User: The target is the C-type lysozyme inhibitor domain-containing protein from Methylobacterium, and the binder is a nanobody, with each chain numbered sequentially.
Target sequence: MVTRLRIVVLAAGLIPATALAQPQRNTVVFACPGGARLSVEFAVGDFTQPAVVHPPSGPAVSLKPQPAADGFRYGDGTRELRGRGNDVTWSDGAAPPLACTSGRR
Starting nanobody: QVQLVESGGGLVQAGGSLRLSCTASGRTSSIKAMAWFRQAPGKEREFLATVSWNSGSAYYMDSVKGRFTISRDKGKNTVYLQMDSLKPEDTAVYYCTAKVDYFESWDYWGQGTQVTVSS

Modelled complex:
């Protein structure tokens, strides 16, 4: 009955090894309007490191973290990735921002 | 749940220094980052500096860069703000905050500690 309650502890016996063994970087793919996609590499565990944004068109860009009272923000003064949870807004300074979303982080 | 308590605020003359402390309790193992904000009367709350909990790397707003230093002591569950070369415009309530998810809002906030810099 409650036998399975303790199996999770046994599987993680020493330590949450997945937390320690996780890569320093995660890539998250966001779906954008018009079937476009935005891919972002985040530095998991150290938000003071840049994020690398692969926009729907054009070259990848490395953006430094920026102040945000809510969620997260990366930018270089012209380009900006801003978001919260699974939602981001991408701006390249020339076109209206794209509102994109991910089902996973 | 994470609870945060600030201390170290007070009255100081311009050019002086203060060191603020903020101690976390509760589920502190979930903390990813801690930060300092301030709010002066009649102004919006201003982000100042943040530190990554695991690496200790820090980021500063230009308005305080070179004058303020954020640091943390994981063993004491404490973040610090060393404030040097203080100016009257630094007068504000200073708030400590913590984040348990990089992608979300700052989740937990202290009650604030008053810093007053007289000319």
């Amino acid at each position: 009955m409650v036998t399975r309650l303790r199996i999770v502890v046994l599987a993680a016996g020493l330590i949450p090894a997945t937390a320690l063994a996780q890569p320093q970087r995660n890539t998250v793919v966001f779906a954008c309007p018009g079937g476009a996609r935005l891919s972002v590499e985040f530095a998991v565990g150290d938000f003071t490191q840049p994020a690398v944004v692969h926009p729907p068109s054009g070259p990848a860009v490395s953006l430094k973290p920026q102040p945000a009272a809510d969620g997260f923000r990366y930018g270089d003064g012209t380009r900006e990735l801003r978001g919260r949870g699974n939602d981001v807004t991408w701006s390249d300074g020339a076109a209206p921002p794209l509102a994109c979303t991910s089902g996973r982080r | 749940q994470v609870q945060l308590v600030e201390s170290g605020g007070g009255l100081v003359q311009a050019g002086g220094s203060l060191r603020l402390s903020c101690t976390a309790s509760g589920r502190t193992s979930s903390i990813k980052a801690m930060a300092w904000f301030r709010q002066a009367p009649g102004k919006e709350r201003e982000f100042l500096a943040t530190v990554s909990w695991n690496s200790g790397s820090a980021y500063y707003m230009d308005s305080v860069k070179g004058r303020f230093t954020i640091s943390r002591d994981k063993g004491k569950n404490t973040v610090y703000l060393q404030m040097d070369s203080l100016k009257p415009e630094d007068t504000a309530v200073y708030y400590c905050t913590a984040k348990v998810d990089y992608f979300e809002s700052w989740d937990y906030w202290g009650q604030g500690t008053q810093v007053t810099v007289s000319s």
Every structure and binding effect discussed here is a computational prediction, not an experimental measurement. Take W106Y first, in CDR3: what happens when one large aromatic replaces another?

Reply: Predicted binding is essentially unchanged, so W106 stays in the reference. Neither version is placed reliably on the target, so there are no contacts to compare, and the result says little about what this position needs.

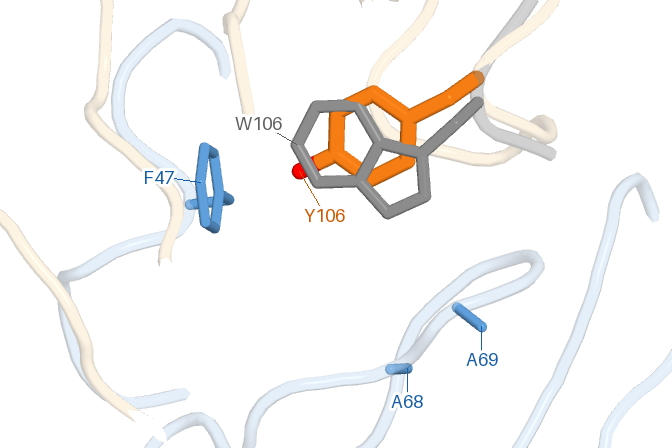
W106Y, with the old side chain in gray, the new one in orange and target residues F47, A68 and A69 in blue. These views use one predicted model apiece and draw its polar contacts as dashes; the discussion ignores those that don't recur across predictions.

User: K99L is also in CDR3. It swaps a long, positively charged side chain for a greasy one. How does that variant fare?

Reply: It shows a predicted loss, and K99 is kept. The model still gives no dependable placement for either version, so the contacts can't explain the drop. Leucine does remove a positive charge, which may matter, but that is only a guess at this stage.

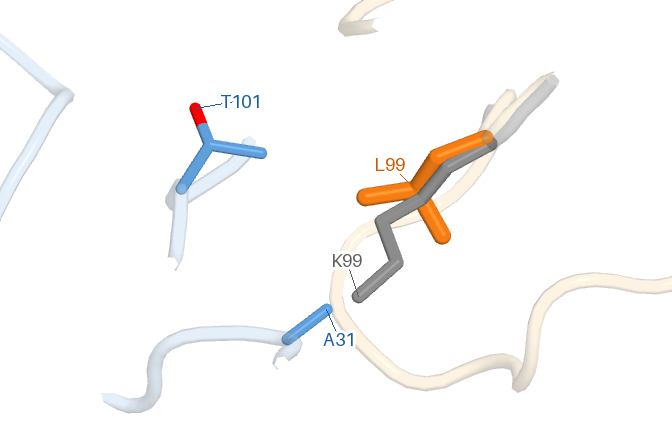
K99L, with the old binder laid onto the new pose and target residues A31 and T101 drawn.

User: Now CDR1. K32N trades a lysine for a shorter, neutral, polar residue. What is predicted?

Reply: A predicted gain, so N32 enters the reference. K32 had no reliable placement, while N32 sits lightly against the target's F47. So slight a contact doesn't account for the improvement by itself.

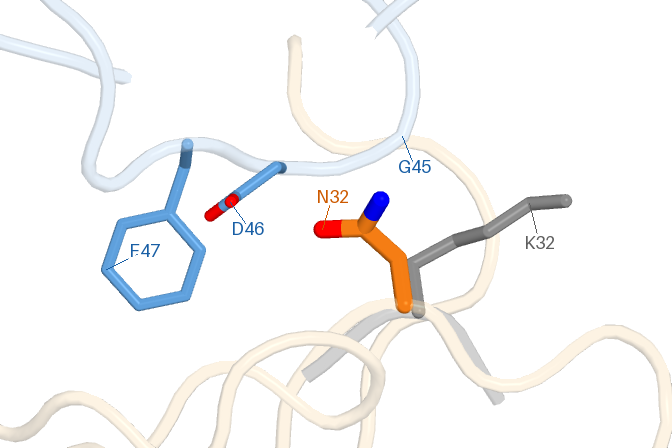
K32N, with target residues G45, D46 and F47 drawn.

User: The next variant joins two mutations, Y59F in CDR2 + F103T in CDR3. One removes a hydroxyl, the other an aromatic ring. What is the combined result?

Reply: No real change is predicted, and the reference keeps Y59 and F103. Y59 hydrogen-bonds to the backbone of the target's T48 and rests on T48 and P65; F59 loses that bond and leans on F47 and P67 instead. F103 lies against the target's F42 and F72, whereas T103 touches F72 and R105 and hydrogen-bonds to R105. The backbone pairing between position 103 and the target's G85 survives. Contacts are both lost and gained, which may be why the total barely moves, but the pair can't show what either mutation does alone.

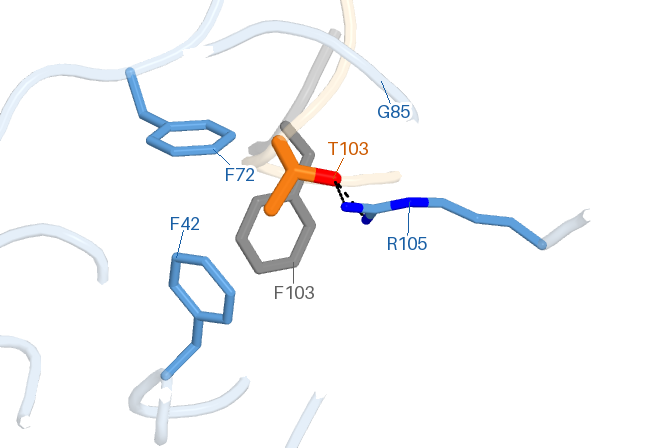
F103T, with target residues F42, F72, G85 and R105 drawn.

User: E104Q, in CDR3, keeps nearly the same size but removes a negative charge. Does that matter?

Reply: Yes, it brings a predicted loss, and E104 remains. Both side chains only graze the target's G71, R84 and G85, so the listed contacts look alike. The likely difference is charge: glutamate can attract the positive R84 nearby, and neutral glutamine does so less.

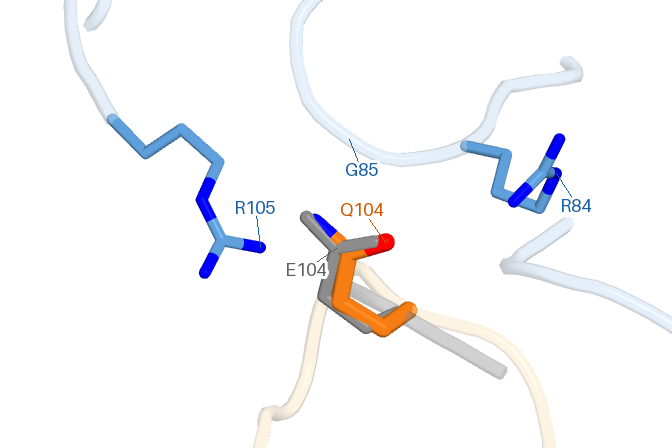
E104Q, with target residues R84, G85 and R105 drawn.

User: And S52T in CDR2? It keeps the hydroxyl and adds only a methyl group.

Reply: Even that small step gives a predicted loss, so S52 stays. S52 rests against the target's F47, while the threonine variant has no reliable placement at all. The extra bulk may be poorly tolerated here, though without a trustworthy pose that remains an inference.

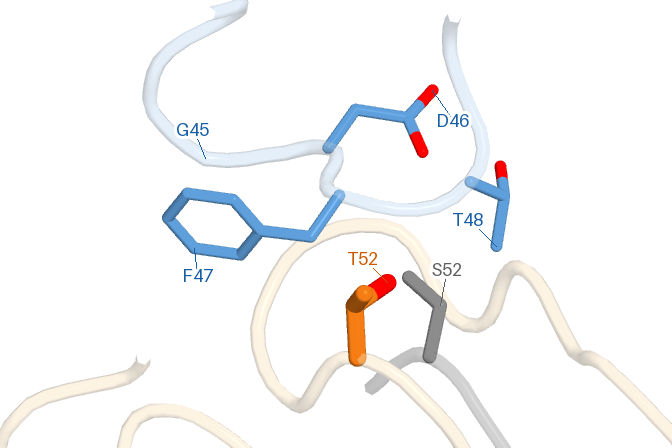
S52T, with target residues G45, D46, F47 and T48 drawn.

User: S105V, in CDR3, replaces a small polar residue with a hydrophobic one. What follows?

Reply: A large predicted loss, and S105 is retained. S105 hydrogen-bonds to the target's D70 and R84. Valine's side chain can't form hydrogen bonds, which probably explains much of the damage, and the variant no longer settles into a dependable pose.

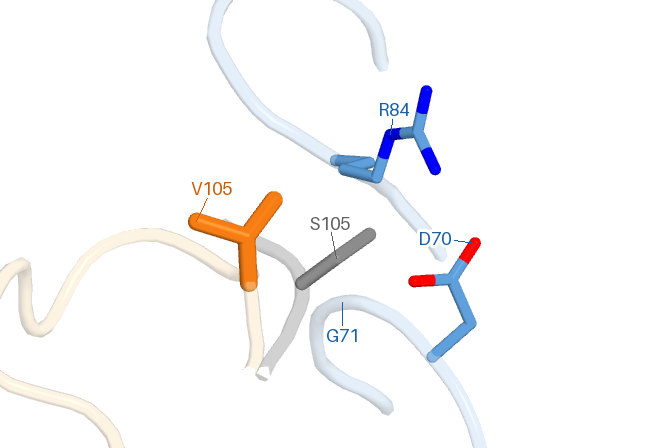
S105V, with the variant laid onto the earlier design's pose and target residues D70, G71 and R84 drawn.

User: In CDR2, N54S swaps one polar residue for a smaller one. Where does that lead?

Reply: To a predicted gain, and S54 joins N32 in the reference. Both N54 and S54 hydrogen-bond to the backbone of the target's G45, so that contact isn't the difference. The changes appear elsewhere: N32 now hydrogen-bonds to the backbone of the target's V44, and F103 also touches V44. The smaller serine may let the neighboring loops sit closer.

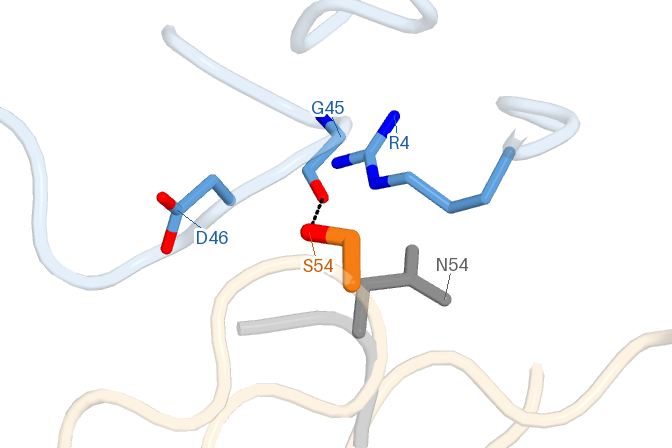
N54S, with target residues R4, G45 and D46 drawn.

User: If a small polar residue can work there, what about S54D, which adds a negative charge?

Reply: That is a predicted loss, so S54 stays. D54 gives up the hydrogen bond to G45's backbone and makes only slight contact with G45. F103 also loses its contact with V44. Two gains don't make up for this: S55 now touches the target's D46, and Y59 hydrogen-bonds to the backbone of P65. D46 is itself negative, so repulsion between like charges is a plausible cause.

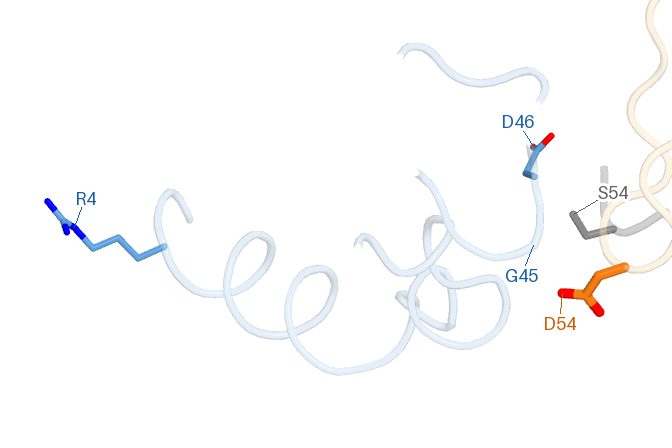
S54D, with target residues R4, G45 and D46 drawn.

User: Back in CDR3, F103W offers a larger aromatic surface. Is that useful against this target?

Reply: Not according to the model, which gives a predicted loss; F103 is kept. F103 lies against the target's F42, V44 and F72. W103 keeps F42, F72 and the backbone pairing with G85, but loses V44. Around it, N32 gives up its hydrogen bond to V44's backbone and touches G45 instead, and Y102 loses its hydrogen bond to Y74. The larger ring system may simply be too big for this spot.

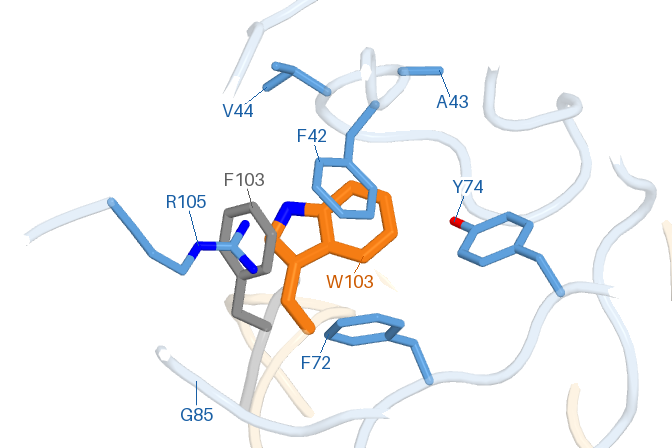
F103W, with target residues F42, A43, V44, F72, Y74, G85 and R105 drawn.

User: Consider Y102M + W106Y, both in CDR3. The first gives up an aromatic ring, and the second was neutral when tried on the starting design. What happens together?

Reply: The pair brings a predicted gain, and both M102 and Y106 enter the reference. Y102 covers the target's F42, V44, F47, F72 and Y74 and hydrogen-bonds to Y74; M102 keeps only V44, F47 and Y74. W106 hydrogen-bonds to the backbone of A69, while Y106 rests against A69. Nearby, D101 forms a salt bridge with the target's R105, F103 reaches R105 too, and E104 gains a backbone pairing with G71. Those new contacts may outweigh the ones given up, but credit can't be divided between the two mutations.

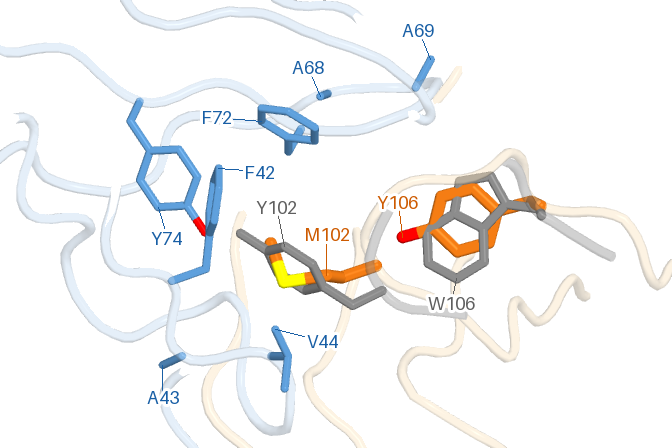
Y102M + W106Y, with target residues F42, A43, V44, A68, A69, F72 and Y74 drawn.

User: Then M102I + E104Y: a branched side chain for a flexible one, and an aromatic for an acid. How does this variant compare?

Reply: It is a predicted loss, so M102 and E104 stay. I102 still touches V44 and F47 but loses Y74. Y104 keeps the backbone pairing with G71 and touches G85, but it can't replace E104's salt bridge with R84. The D101 salt bridge and the F103 contact, both with R105, vanish as well. Losing the acid at 104 is a likely contributor, in line with E104Q, though the pair doesn't isolate it.

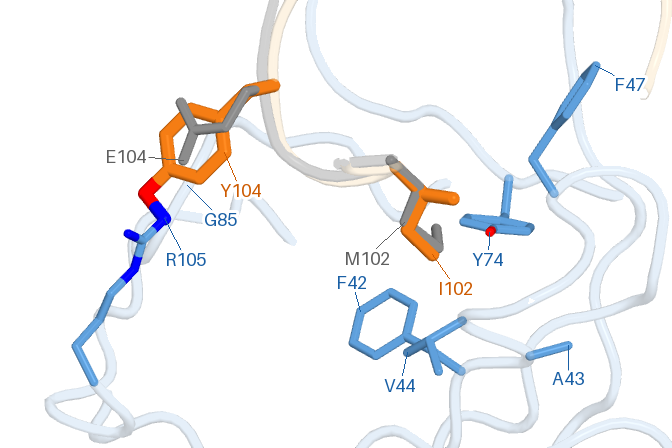
M102I + E104Y, with target residues F42, A43, V44, F47, Y74, G85 and R105 drawn.

User: A33I in CDR1 + S55I in CDR2 puts two bulky hydrophobics in place of small residues. What is the effect?

Reply: A large predicted loss; A33 and S55 remain. Position 33 touches the target's F47 either way. S55, however, hydrogen-bonds to D46 and T48, and I55 merely rests against D46. N32's bond to V44's backbone, S52's hydrogen bond to D46 and M102's contact with V44 also disappear. A greasy side chain beside a charged aspartate is a poor match, but added bulk at 33 could share the blame.

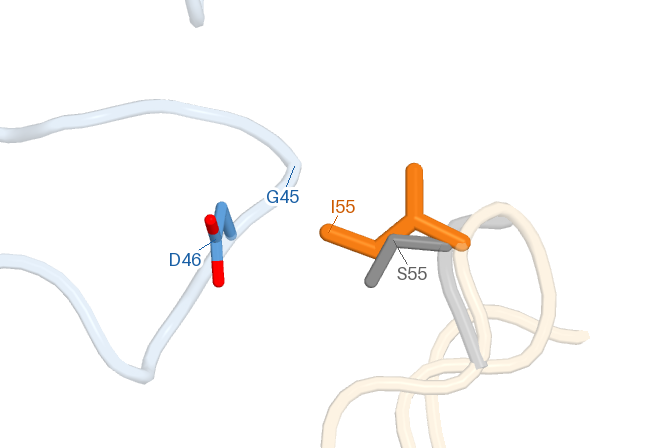
S55I, with the old binder laid onto the new pose and target residues G45 and D46 drawn.

User: Y106L keeps position 106 hydrophobic but removes the ring. Is that enough?

Reply: No, the predicted loss is large, and Y106 stays. Y106 rests against the target's A69, whereas the leucine variant has no dependable pose. With tryptophan and tyrosine both accommodated earlier, an aromatic ring seems to matter here.

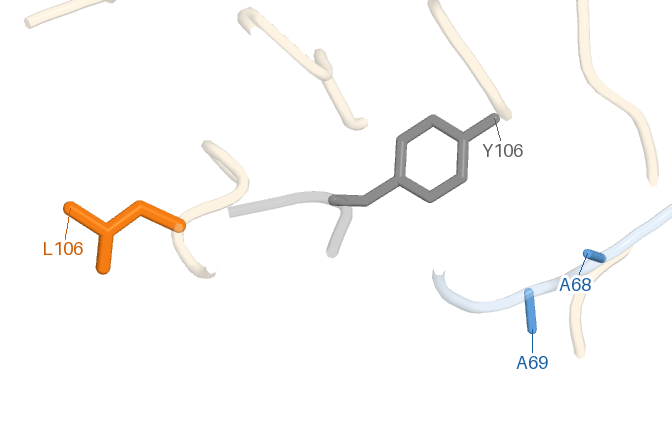
Y106L, with the variant laid onto the earlier design's pose and target residues A68 and A69 drawn.

User: D101E, also in CDR3, preserves the charge and lengthens the side chain slightly. Does the salt bridge survive?

Reply: It doesn't, and the variant shows a predicted loss, so D101 is kept. D101 pairs with the target's R105, while E101 has no steady contact with the target. F103 loses its touch on R105 too. Charge alone seems insufficient; the side chain's length probably matters as well.

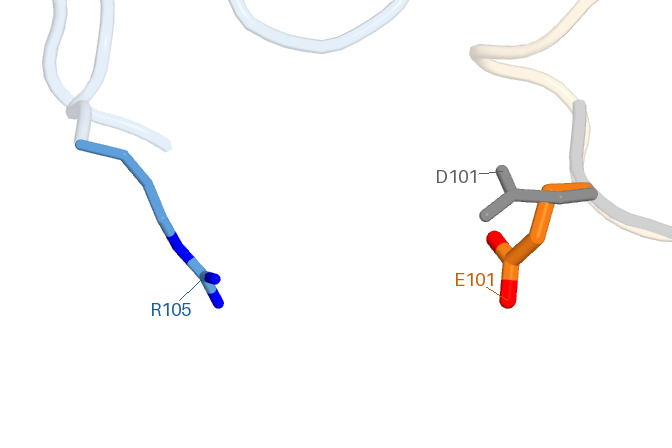
D101E, with target residue R105 drawn.

User: What about S55H in CDR2 + S105K in CDR3? Lysine would sit near the target's negative D70.

Reply: Despite that apparent charge match, the result is a predicted loss, and both serines stay. H55 rests against D46 but loses S55's hydrogen bonds to D46 and T48. K105 touches D70 and hydrogen-bonds to it through its own backbone. Elsewhere, N32 loses its bond to V44's backbone, and M102 loses V44 and Y74. The larger side chains may disturb the surrounding fit, but the two effects can't be separated.

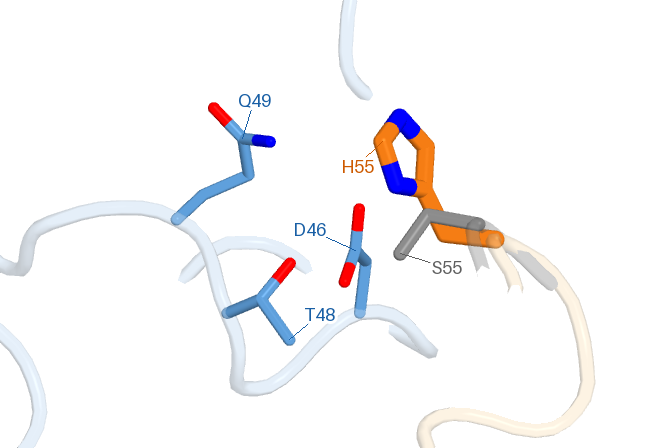
S55H, with target residues D46, T48 and Q49 drawn.

User: And Y59R in CDR2, which exchanges an aromatic for a long, positively charged residue?

Reply: This is a predicted gain, and R59 enters the reference. Y59 lies against the target's F47, T48, P65 and P67. R59 keeps T48 and P67, gives up F47, and hydrogen-bonds to the backbone of P65. Arginine is both long and polar, so it can plausibly combine surface contact with a hydrogen bond.

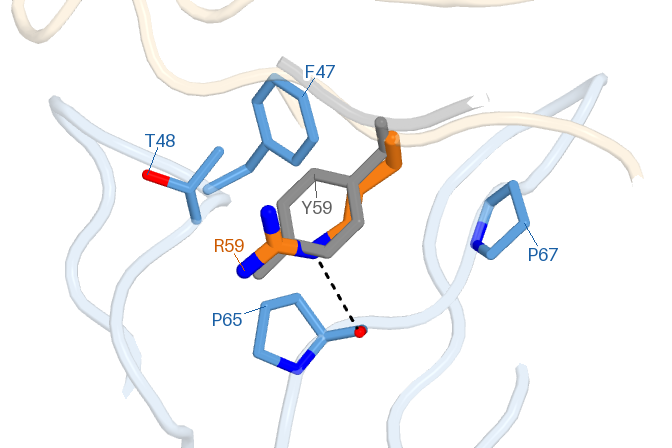
Y59R, with target residues F47, T48, P65 and P67 drawn.

User: Which design is best overall, and what does this target want from a binder?

Reply: The best is the variant carrying K32N, N54S, Y59R, Y102M and W106Y, with a large predicted gain over the starting design.
Final nanobody: QVQLVESGGGLVQAGGSLRLSCTASGRTSSINAMAWFRQAPGKEREFLATVSWSSGSARYMDSVKGRFTISRDKGKNTVYLQMDSLKPEDTAVYYCTAKVDMFESYDYWGQGTQVTVSS

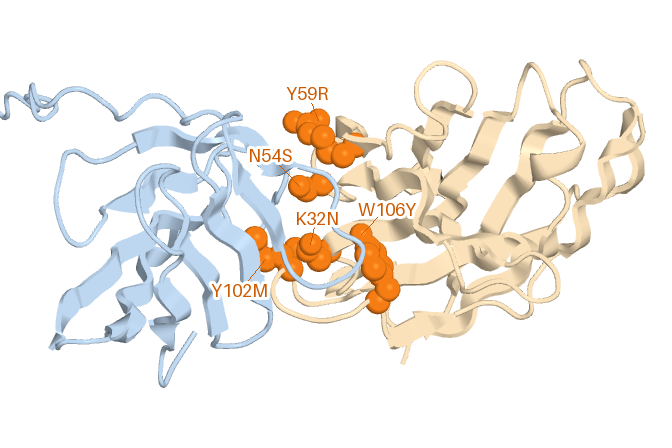
The whole final complex, with the target in pale blue, the binder in pale orange and the side chains that differ from the start as orange spheres.

The predictions favor small polar residues in CDR2 facing the target's 44–48 loop. Serines at 52, 54 and 55 hydrogen-bond to D46, G45's backbone, and D46 and T48, respectively. Extra bulk at 52 and a negative charge at 54 are best avoided; larger residues at 55 did poorly too, though only alongside other mutations. N32 adds a bond to V44's backbone, and R59 suits the nearby T48, P65 and P67.

In CDR3, acids suit the target's arginines: D101 pairs with R105, and E104 with R84 and R105. Glutamate doesn't replace D101 well, nor glutamine E104. F103 fits among F42, V44 and F72 better than tryptophan does, while flexible M102 covers V44, F47 and Y74. S105 should stay small and polar beside D70, and position 106 should stay aromatic against A69. K99, which hydrogen-bonds to G71's backbone in the final model, is better not made leucine.

The broad lesson is to match the polar loop with small hydrogen-bonding residues, the arginines with well-placed acids, and the hydrophobic patch with side chains that fit rather than simply larger ones.